# Substitutions in an antibody Fv against the KIF1B PH domain

The target is the PH domain of rat kinesin-like protein KIF1B: VVSKKGYLHFKEPLSSNWAKHFVVVRRPYVFIYNSDKDPVERGIINLSTAQVEYSEDQQAMLKTPNTFAVCTKHRGVLLQALNDKDMNDWLYAFNPLLA

The starting Fv, with its heavy chain (HC) and light chain (LC) each numbered sequentially: VH: EVQLVESGGGLVQPGGSLRLSCAASGFDFNLDTMNWVRQAPGKGLEWVGEIRSTYNSYTTHYAESVKGRFTISRDDSKNSLYLQMNSLKTEDTAVYYCARRQIKDIGEEGGGSRFGPWGQGTTVTVSS VL: DIVMTQTPLSLSVTPGQPASISCKSSQSLVDPVGRTYLNWVLQKPGQSPQRLIYEVSNRDSGVPDRFSGSGSGTDFTLKISRVEAEDVGVYYCMQTYDYPTFGQGTKLEIK

Predicted complex (target, then binder):
């Protein structure tokens, strides 16, 4: 069952660039595509082993609104929702205990 | 160890049907897109089609050369991939391989997905 | 479909000499985050295809370091610094940016 799908911005490591990806949350997995018409999964997040983090301190340090982090076993990834209303829906989809 | 073993090949007349199987082990079969690739005698590799995971509603896609005649299915409970071939033509004569498209964790470096490993193949001969 | 074009289609190489294979794609294989979905596959005589290089330049497990891949965007090269007898076979480039497609193959033989 799909909990949420839509676009999120992903921060590239060691770069000021953000890349927009189409994201499908179907617990316990998150599937990442270049667009809603992309036939190829570009990545996966296993939410049962990843840690979803949100803090106002992190946002203040990065000066970027509507951001949260996902820490996988390999590295942390910063994600940015498109707007304030969408942010809470995304946090709930990734970790219901945060919303 | 990841293993893929194709079976079900054989000799069939034009217009006939045949069903191939691919038994998978050593990985989480239900997460990956599975593929069929074929190789006609003395020719190169040709992608036949794919079936996506349960997380993408088992959506299938096919090369134009087989669309409408071939159907890919999977049974995740048996770690098995299938290719149903109908209305077979002599140009369908080939060794048929199954292969996985592995989805990598978004934080993992070195690539977003990897294609393979490949099975040993099963031979389909379409001849009168 | 993304068309993959290999040159040359056949190589005959003296053992110990280098070999180079070119692969061109009909469109960029680079996604928005800079990953490039170009792979090299080797099929030795009588065997199934085996992975050789992924994401342009990364050798798969067990692949000797005499194999190297390079390139960007639409132009890619596989090099073998010193060809050995065990390297004979057909080399394919393939893209996994979209539904997979393969080059025509390059047959490598020993003189």
């Amino acid at each position: 069952v799909v909990s949420k799908k839509g676009y999120l911005h992903f921060k590239e490591p060691l770069s000021s660039n953000w890349a927009k990806h189409f994201v499908v949350v179907r617990r316990p997995y998150v599937f990442i595509y270049n667009s809603d018409k992309d036939p190829v999964e570009r990545g996966i997040i296993n939410l049962s082993t990843a840690q979803v983090e949100y803090s106002e301190d992190q946002q203040a340090m990065l000066k970027t609104p509507n951001t949260f982090a996902v820490c996988t076993k390999h590295r942390g990834v910063l994600l940015q929702a498109l707007n304030d209303k969408d942010m809470n829906d995304w946090l709930y989809a990734f970790n219901p205990l945060l919303a | 160890e990841v293993q893929l073993v194709e079976s079900g090949g054989g000799l069939v007349q034009p217009g006939g049907s045949l069903r191939l199987s691919c038994a998978a082990s050593g990985f989480d079969f239900n997460l990956d897109t599975m593929n069929w690739v074929r190789q006609a005698p003395g020719k190169g590799l040709e992608w036949v089609g794919e079936i996506r995971s349960t997380y993408n509603s088992y959506t299938t896609h096919y090369a134009e050369s087989v669309k409408g005649r071939f159907t890919i299915s999977r049974d995740d409970s048996k770690n098995s991939l299938y290719l149903q071939m109908n209305s077979l033509k002599t140009e369908d004569t080939a060794v048929y391989y199954c292969a996985r498209r592995q989805i990598k964790d978004i934080g993992e470096e070195g690539g977003g997905s990897r294609f393979g490993p490949w099975g040993q193949g099963t031979t389909v001969t379409v001849s009168s | 479909d993304i068309v993959m074009t290999q040159t040359p289609l056949s190589l005959s190489v003296t053992p110990g000499q280098p070999a180079s294979i070119s692969c061109k794609s009909s469109q960029s294989l680079v996604d928005p985050v800079g990953r490039t979905y170009l792979n090299w596959v080797l099929q030795k005589p009588g065997q199934s295809p085996q992975r050789l290089i992924y994401e342009v330049s990364n050798r798969d497990s067990g692949v000797p370091d005499r194999f190297s891949g390079s390139g960007s965007g639409t132009d890619f090269t596989l090099k073998i610094s010193r060809v050995e007898a065990e390297d004979v076979g057909v080399y394919y480039c393939m893209q996994t940016y979209d539904y997979p497609t393969f080059g025509q193959g390059t047959k490598l033989e020993i003189k």

None of these antibodies has been made or assayed, so every structure and binding effect is a prediction.

## HC Ile103→Pro

Can proline replace HC Ile103, which rests against target Phe31, Glu41, Gly43 and Ile44? Predicted affinity is far lower, and the starting Fv remains the template, the best design so far. The model cannot place this variant reliably, so there are no new contacts to read. Proline probably removes useful packing and distorts CDR-H3 just before it pairs with a target strand.

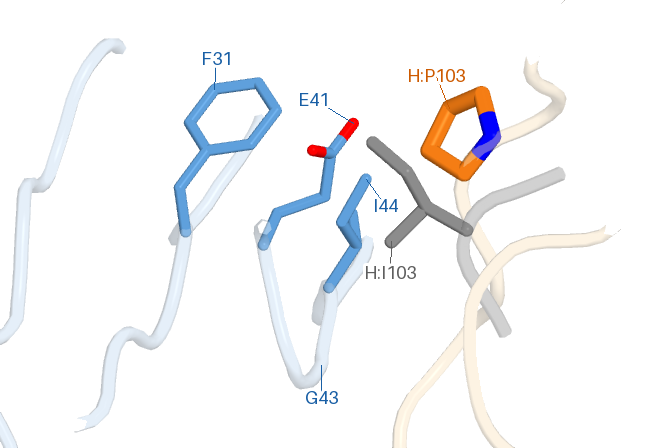
HC Ile103→Pro, with the old side chain in gray, the new one in orange, and target Phe31, Glu41, Gly43 and Ile44 in blue. These views use one predicted model apiece and draw its polar contacts as dashes; some don't hold up in repeat predictions, and the text doesn't count them.

## LC Asp98→Ser

LC Asp98 only grazes target Pro39 and Val40, so what does serine change? The design scores above the template and replaces it. Serine makes the same faint contacts, which leaves the gain unexplained, though shedding a negative charge near target Asp38 and Glu41 may help.

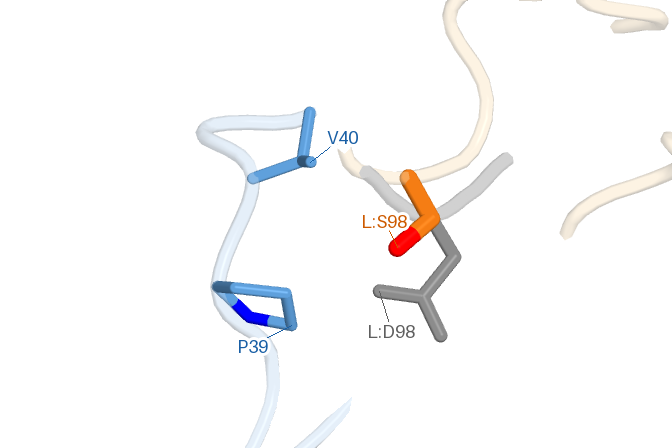
LC Asp98→Ser beside target Pro39 and Val40.

## HC Gly107→Leu and LC Tyr97→Asp

HC Gly107 makes a backbone hydrogen bond to target Thr72, while LC Tyr97 makes one to target Arg42 and lies against it. What happens with leucine and aspartate in their places? Predicted affinity is higher, and both join the template.

The backbone bonds survive. Leucine now nestles among target Ile45, Val70, Cys71, Thr72, Arg75, Gly76 and Val77, and aspartate forms a salt bridge with target Arg42. Covering a partly hydrophobic patch and pairing opposite charges could each help, but their shares cannot be separated.

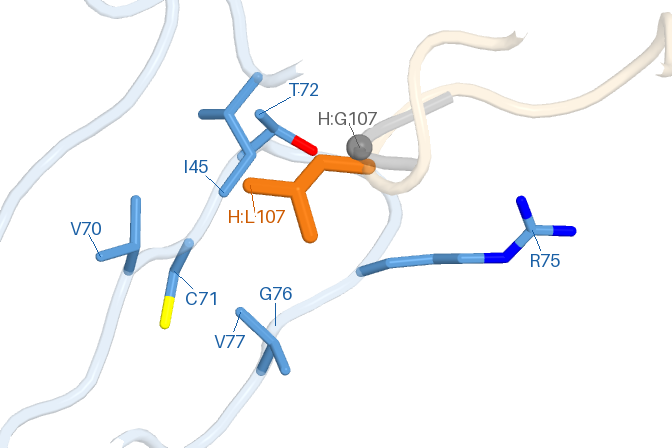
HC Gly107→Leu with target Ile45, Val70 to Thr72, and Arg75 to Val77.

## HC Asp28→Glu

Does an extra methylene matter at HC Asp28, which brushes target Tyr29? The predicted effect is strongly negative, so aspartate stays. Glutamate finds no lasting partner. Although some contacts appear elsewhere, HC Leu31 leaves target Tyr29 and HC Thr54 loses its backbone bond to target Arg26, suggesting that the longer side chain unsettles the neighboring loops.

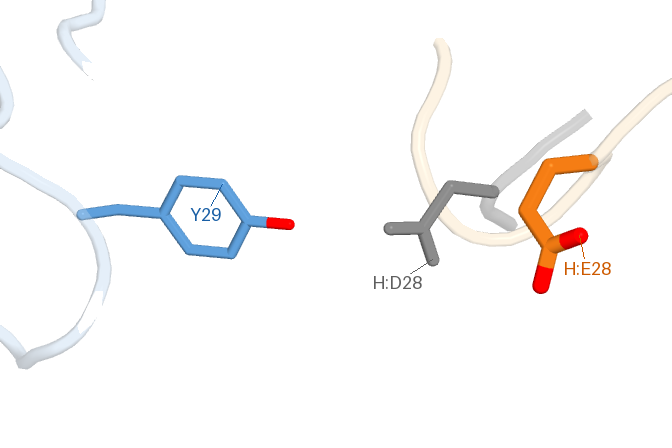
HC Asp28→Glu beside target Tyr29.

## HC Glu109→Gly and LC Tyr99→Asp

HC Glu109 leans on target His74, and LC Tyr99 on target Pro39. How do glycine and aspartate compare? The pair is disfavored by the calculation and dropped. Glycine only skims target Arg75, and aspartate holds no steady contact. The lost packing probably outweighs a new backbone bond between HC Gly112 and target Arg42.

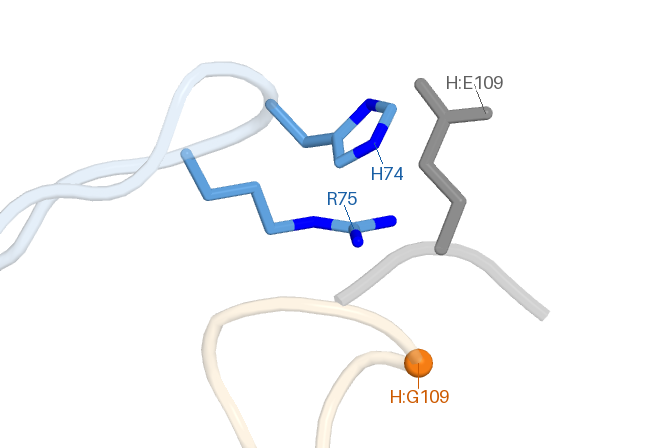
HC Glu109→Gly with target His74 and Arg75.

## HC Ser57→Asp

HC Ser57 has no stable contact with the target, so does aspartate make a difference? By the model, this design is more likely to bind, and it becomes the template. Aspartate has no stable contact either. Longer-range attraction to target Arg26 is possible, but the contacts offer no explanation.

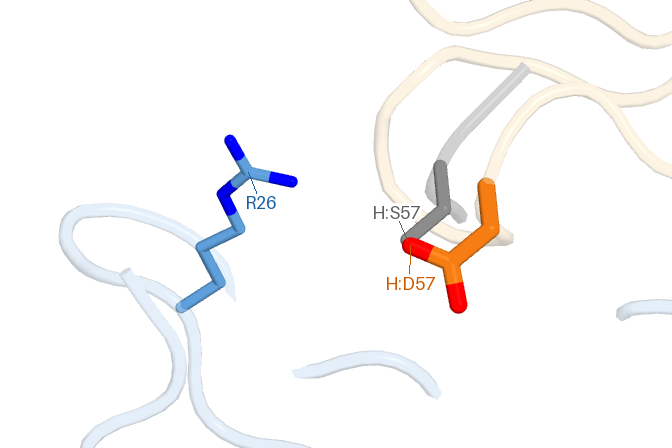
HC Ser57→Asp with target Arg26.

## LC Pro32→Ser

What if LC Pro32, which sits against target Asn34, becomes serine? Predicted affinity is about the same, and the template keeps proline. Serine hydrogen-bonds to that asparagine, apparently an even trade for the ring's packing.

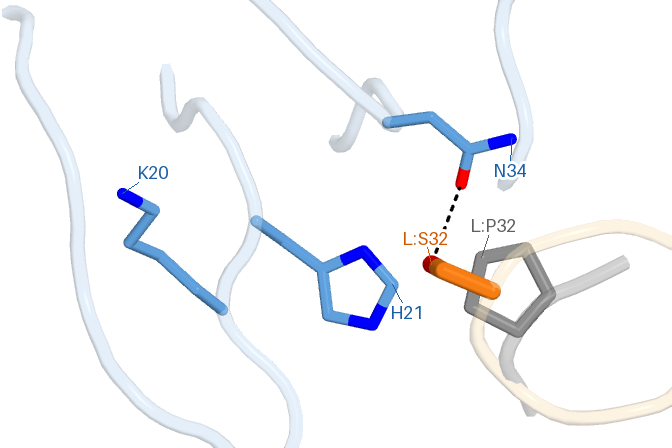
LC Pro32→Ser with target Lys20, His21 and Asn34.

## HC Arg101→Val and HC Gly112→Gln

HC Arg101 lightly touches target Val40, as HC Gly112 does target Arg42 and Gly43. What do valine and glutamine bring? The design scores about level with the template and is set aside. Valine makes no persistent contact and glutamine only just reaches target Arg42, while gains and losses elsewhere seem to cancel.

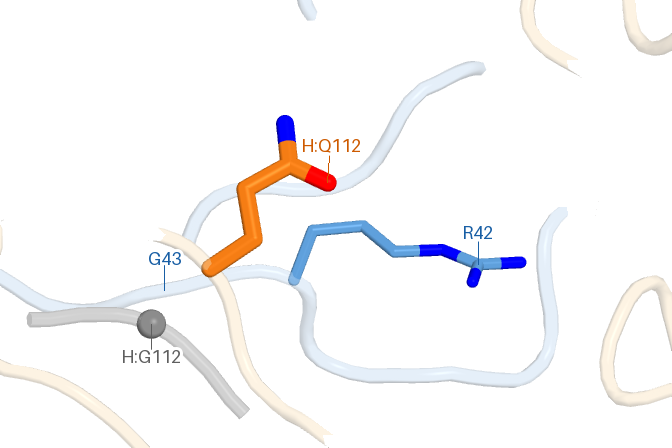
HC Gly112→Gln beside target Arg42 and Gly43.

## LC Tyr37→Arg

How does arginine fare in place of LC Tyr37, which lies against target Arg42? Predicted affinity is lower, so tyrosine stays. The new side chain hydrogen-bonds to the backbone of target Arg42, but the packing is gone. An aromatic ring is probably a better neighbor for that arginine than a second positive charge.

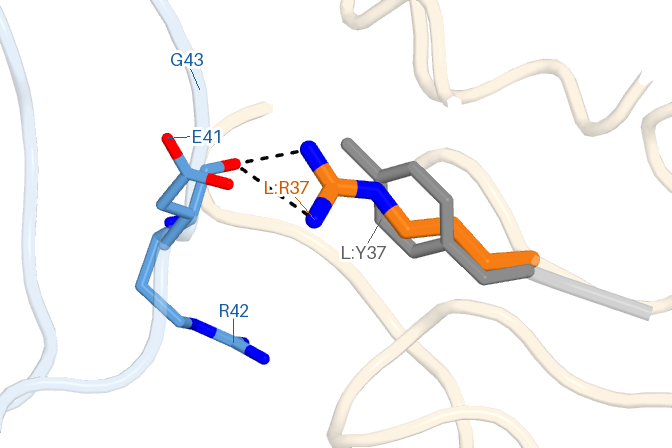
LC Tyr37→Arg with target Glu41, Arg42 and Gly43, the old binder overlaid on the new pose.

## HC Tyr55→Asp and HC Leu107→His

HC Tyr55 covers target Arg26, Tyr29 and Phe31, and HC Leu107 occupies the patch around target Val70 and Val77. Can aspartate and histidine do these jobs? The calculation strongly disfavors the pair, and neither is kept.

Histidine stays in the patch and hydrogen-bonds to the backbone of target Val70, whereas aspartate retains only a glancing contact with target Arg26. Lost aromatic packing is a likely cause, though burying the more polar histidine may also cost something.

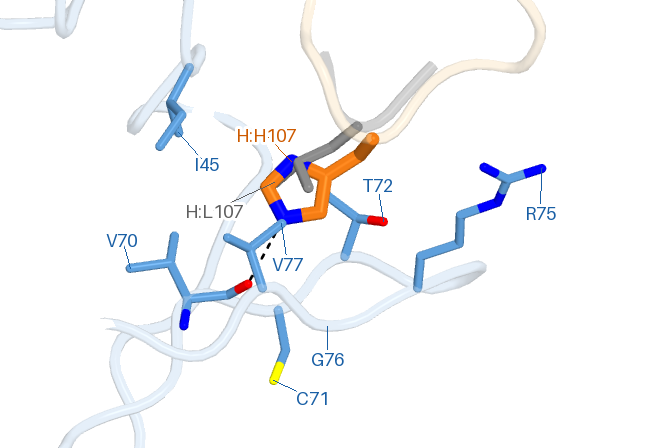
HC Leu107→His with target Ile45, Val70 to Thr72, and Arg75 to Val77.

## LC Ser98→Tyr

LC Ser98 scarcely reaches target Pro39 and Val40, so what does a much larger tyrosine do? The predicted effect is roughly neutral, and serine remains. Tyrosine settles against target Pro39, but among other shifts HC Arg52 loses its bond to that proline's backbone. With serine and tyrosine about equal, the earlier gain here may have come from removing aspartate.

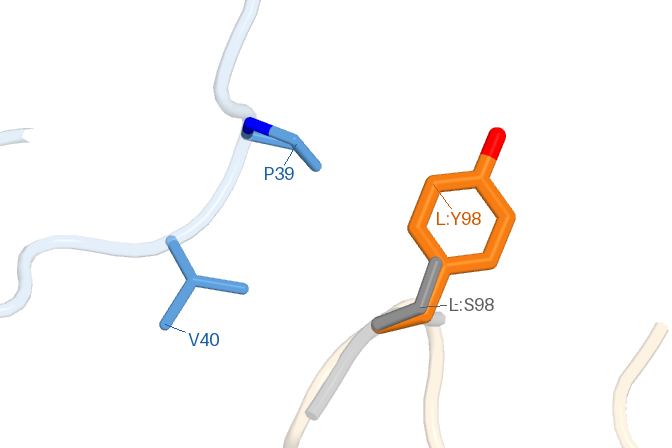
LC Ser98→Tyr beside target Pro39 and Val40.

## HC Asp105→Phe and HC Glu108→Arg

HC Asp105 contacts target Ile44 and Ile45 and hydrogen-bonds to the backbone of target Asn46, while the HC Glu108 backbone bonds to target Arg75. What if these acids become phenylalanine and arginine? The design scores far below the template and is discarded.

Phenylalanine meets target Tyr29, Ile44 and Asn46, but its ring cannot supply the hydrogen bond. Arginine hardly touches target Arg75, which may repel it. Either change could account for the drop.

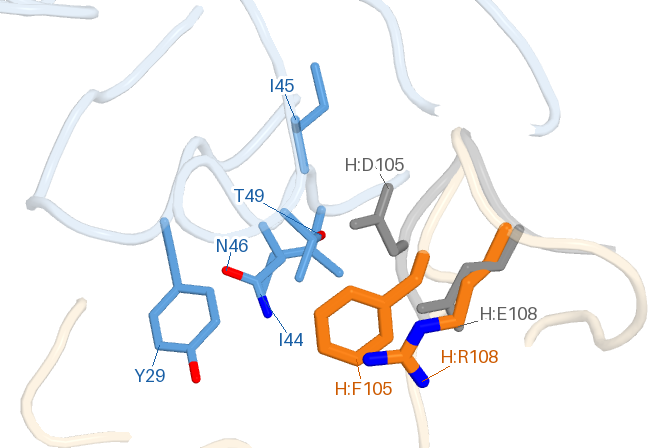
HC Asp105→Phe and HC Glu108→Arg with target Tyr29, Ile44, Ile45, Asn46 and Thr49.

## HC Glu109→Pro and LC Val33→Ser

In the current template, HC Glu109 just brushes target Arg75, and LC Val33 presses on target His21. What follows from proline and serine? The predicted effect is positive, and both are carried forward.

Proline rests on target His74, while serine only grazes target Ala19 and His21. Backbone bonds also form from HC Lys104 to target Ile44 and from HC Ser113 to target Arg42. Proline may hold CDR-H3 in a shape suited to that strand, although serine's contribution is unknown.

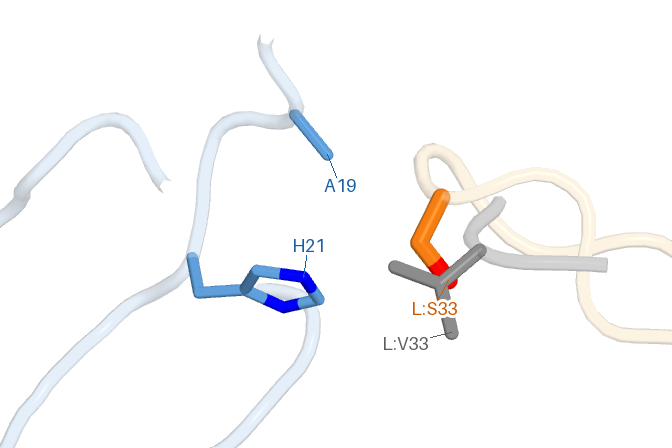
LC Val33→Ser with target Ala19 and His21.

## HC Leu107→Gly and HC Ser113→Tyr

HC Leu107 fills the patch lined by target Ile45, Val70 and Val77, and HC Ser113 pairs backbones with target Arg42. How do glycine and tyrosine perform? By the model, the design is far less likely to bind, so the template stands.

Glycine keeps only the backbone bond to target Thr72. Tyrosine bonds to the backbone of target Arg42 and Gly43, but the backbone-to-backbone pairing is lost. Emptying the patch probably hurts, though tyrosine may share the blame.

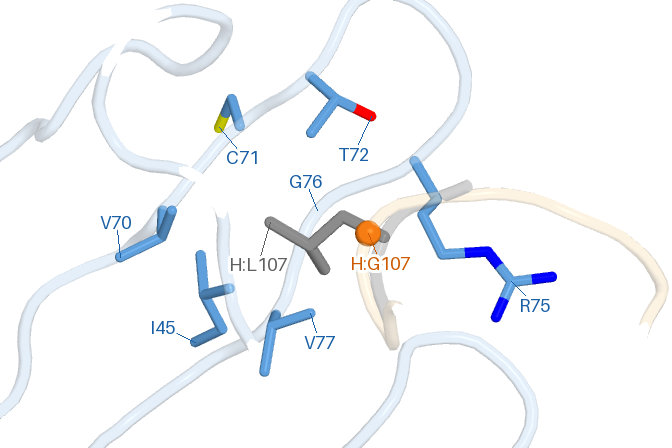
HC Leu107→Gly with target Ile45, Val70 to Thr72, and Arg75 to Val77.

## HC Asn56→Trp and HC Asp105→Val

HC Asn56 skims target Arg26, Tyr33 and Glu41, while HC Asp105 grips target Ile44 to Asn46. Do tryptophan and valine suit these sites? Predicted affinity is much lower, and neither is adopted.

Tryptophan contacts target Val24 and Tyr33, hydrogen-bonding to the latter, but valine holds only target Ile44. Both nonpolar replacements for HC Asp105 lose the bond to target Asn46, hinting that it matters, although neither is tried alone.

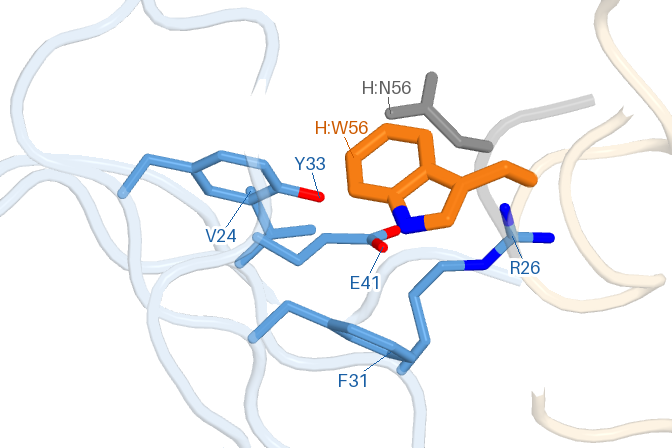
HC Asn56→Trp with target Val24, Arg26, Phe31, Tyr33 and Glu41.

## HC Arg52→Glu and HC Gly112→Asp

HC Arg52 lies on target Pro39 and bonds to its backbone, and HC Gly112 sits at the edge of target Arg42 and Gly43. What do two acids do here? The pair is heavily disfavored by the calculation, leaving the template unchanged. Glutamate loses the arginine's contacts and ends up near target Glu41, while aspartate finds no regular partner. Repulsion between the glutamates is a plausible cause.

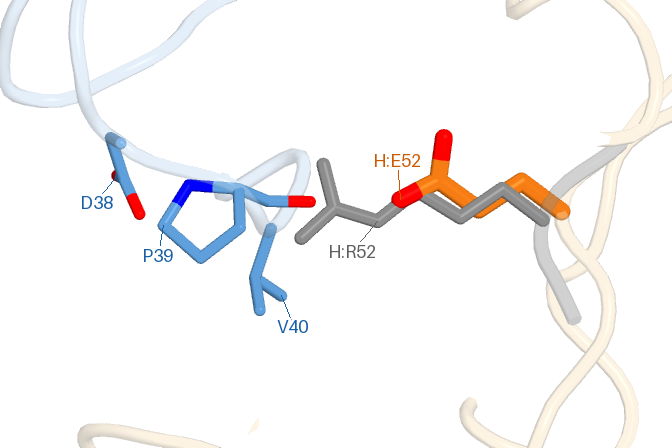
HC Arg52→Glu with target Asp38, Pro39 and Val40.

## The resulting Fv

The best design overall scores far above the start, with a confidently modelled interface. It carries HC Ser57→Asp, HC Gly107→Leu, HC Glu109→Pro, LC Val33→Ser, LC Tyr97→Asp and LC Asp98→Ser.

Its sequence: VH: EVQLVESGGGLVQPGGSLRLSCAASGFDFNLDTMNWVRQAPGKGLEWVGEIRSTYNDYTTHYAESVKGRFTISRDDSKNSLYLQMNSLKTEDTAVYYCARRQIKDILEPGGGSRFGPWGQGTTVTVSS VL: DIVMTQTPLSLSVTPGQPASISCKSSQSLVDPSGRTYLNWVLQKPGQSPQRLIYEVSNRDSGVPDRFSGSGSGTDFTLKISRVEAEDVGVYYCMQTDSYPTFGQGTKLEIK

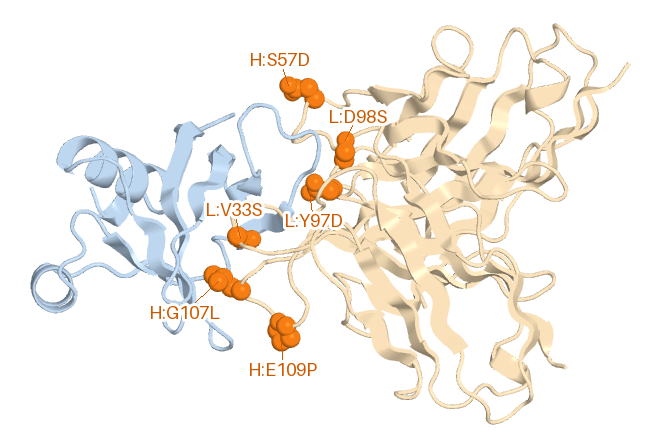
The final complex, with the target in pale blue, the binder in pale orange and the substituted side chains as orange spheres.

## What this target wants from a binder

The predictions favor a CDR-H3 that pairs its backbone with target Arg42 and Ile44, through HC Lys104, Ile106 and Ser113. Around that pairing they favor aliphatic side chains at HC 103, 106 and 107, a hydrogen-bonding aspartate at HC 105, and possibly proline at HC 109.

Elsewhere, the preferred design keeps aromatic HC Tyr55 over target Arg26, Tyr29 and Phe31, and positive HC Arg52 and aromatic LC Tyr99 against target Pro39. It meets target Arg42 with both a ring, LC Tyr37, and an acid, LC Asp97. At the margins, the model prefers a neutral LC 98 and aspartate at HC 57.

The clearest things to avoid are proline at HC 103, glutamate at HC 28 and arginine at LC 37, each disfavored alone. Paired substitutions also argue, less directly, against acids at HC 52, HC 55 or LC 99, a nonpolar HC 105, and glycine at HC 107.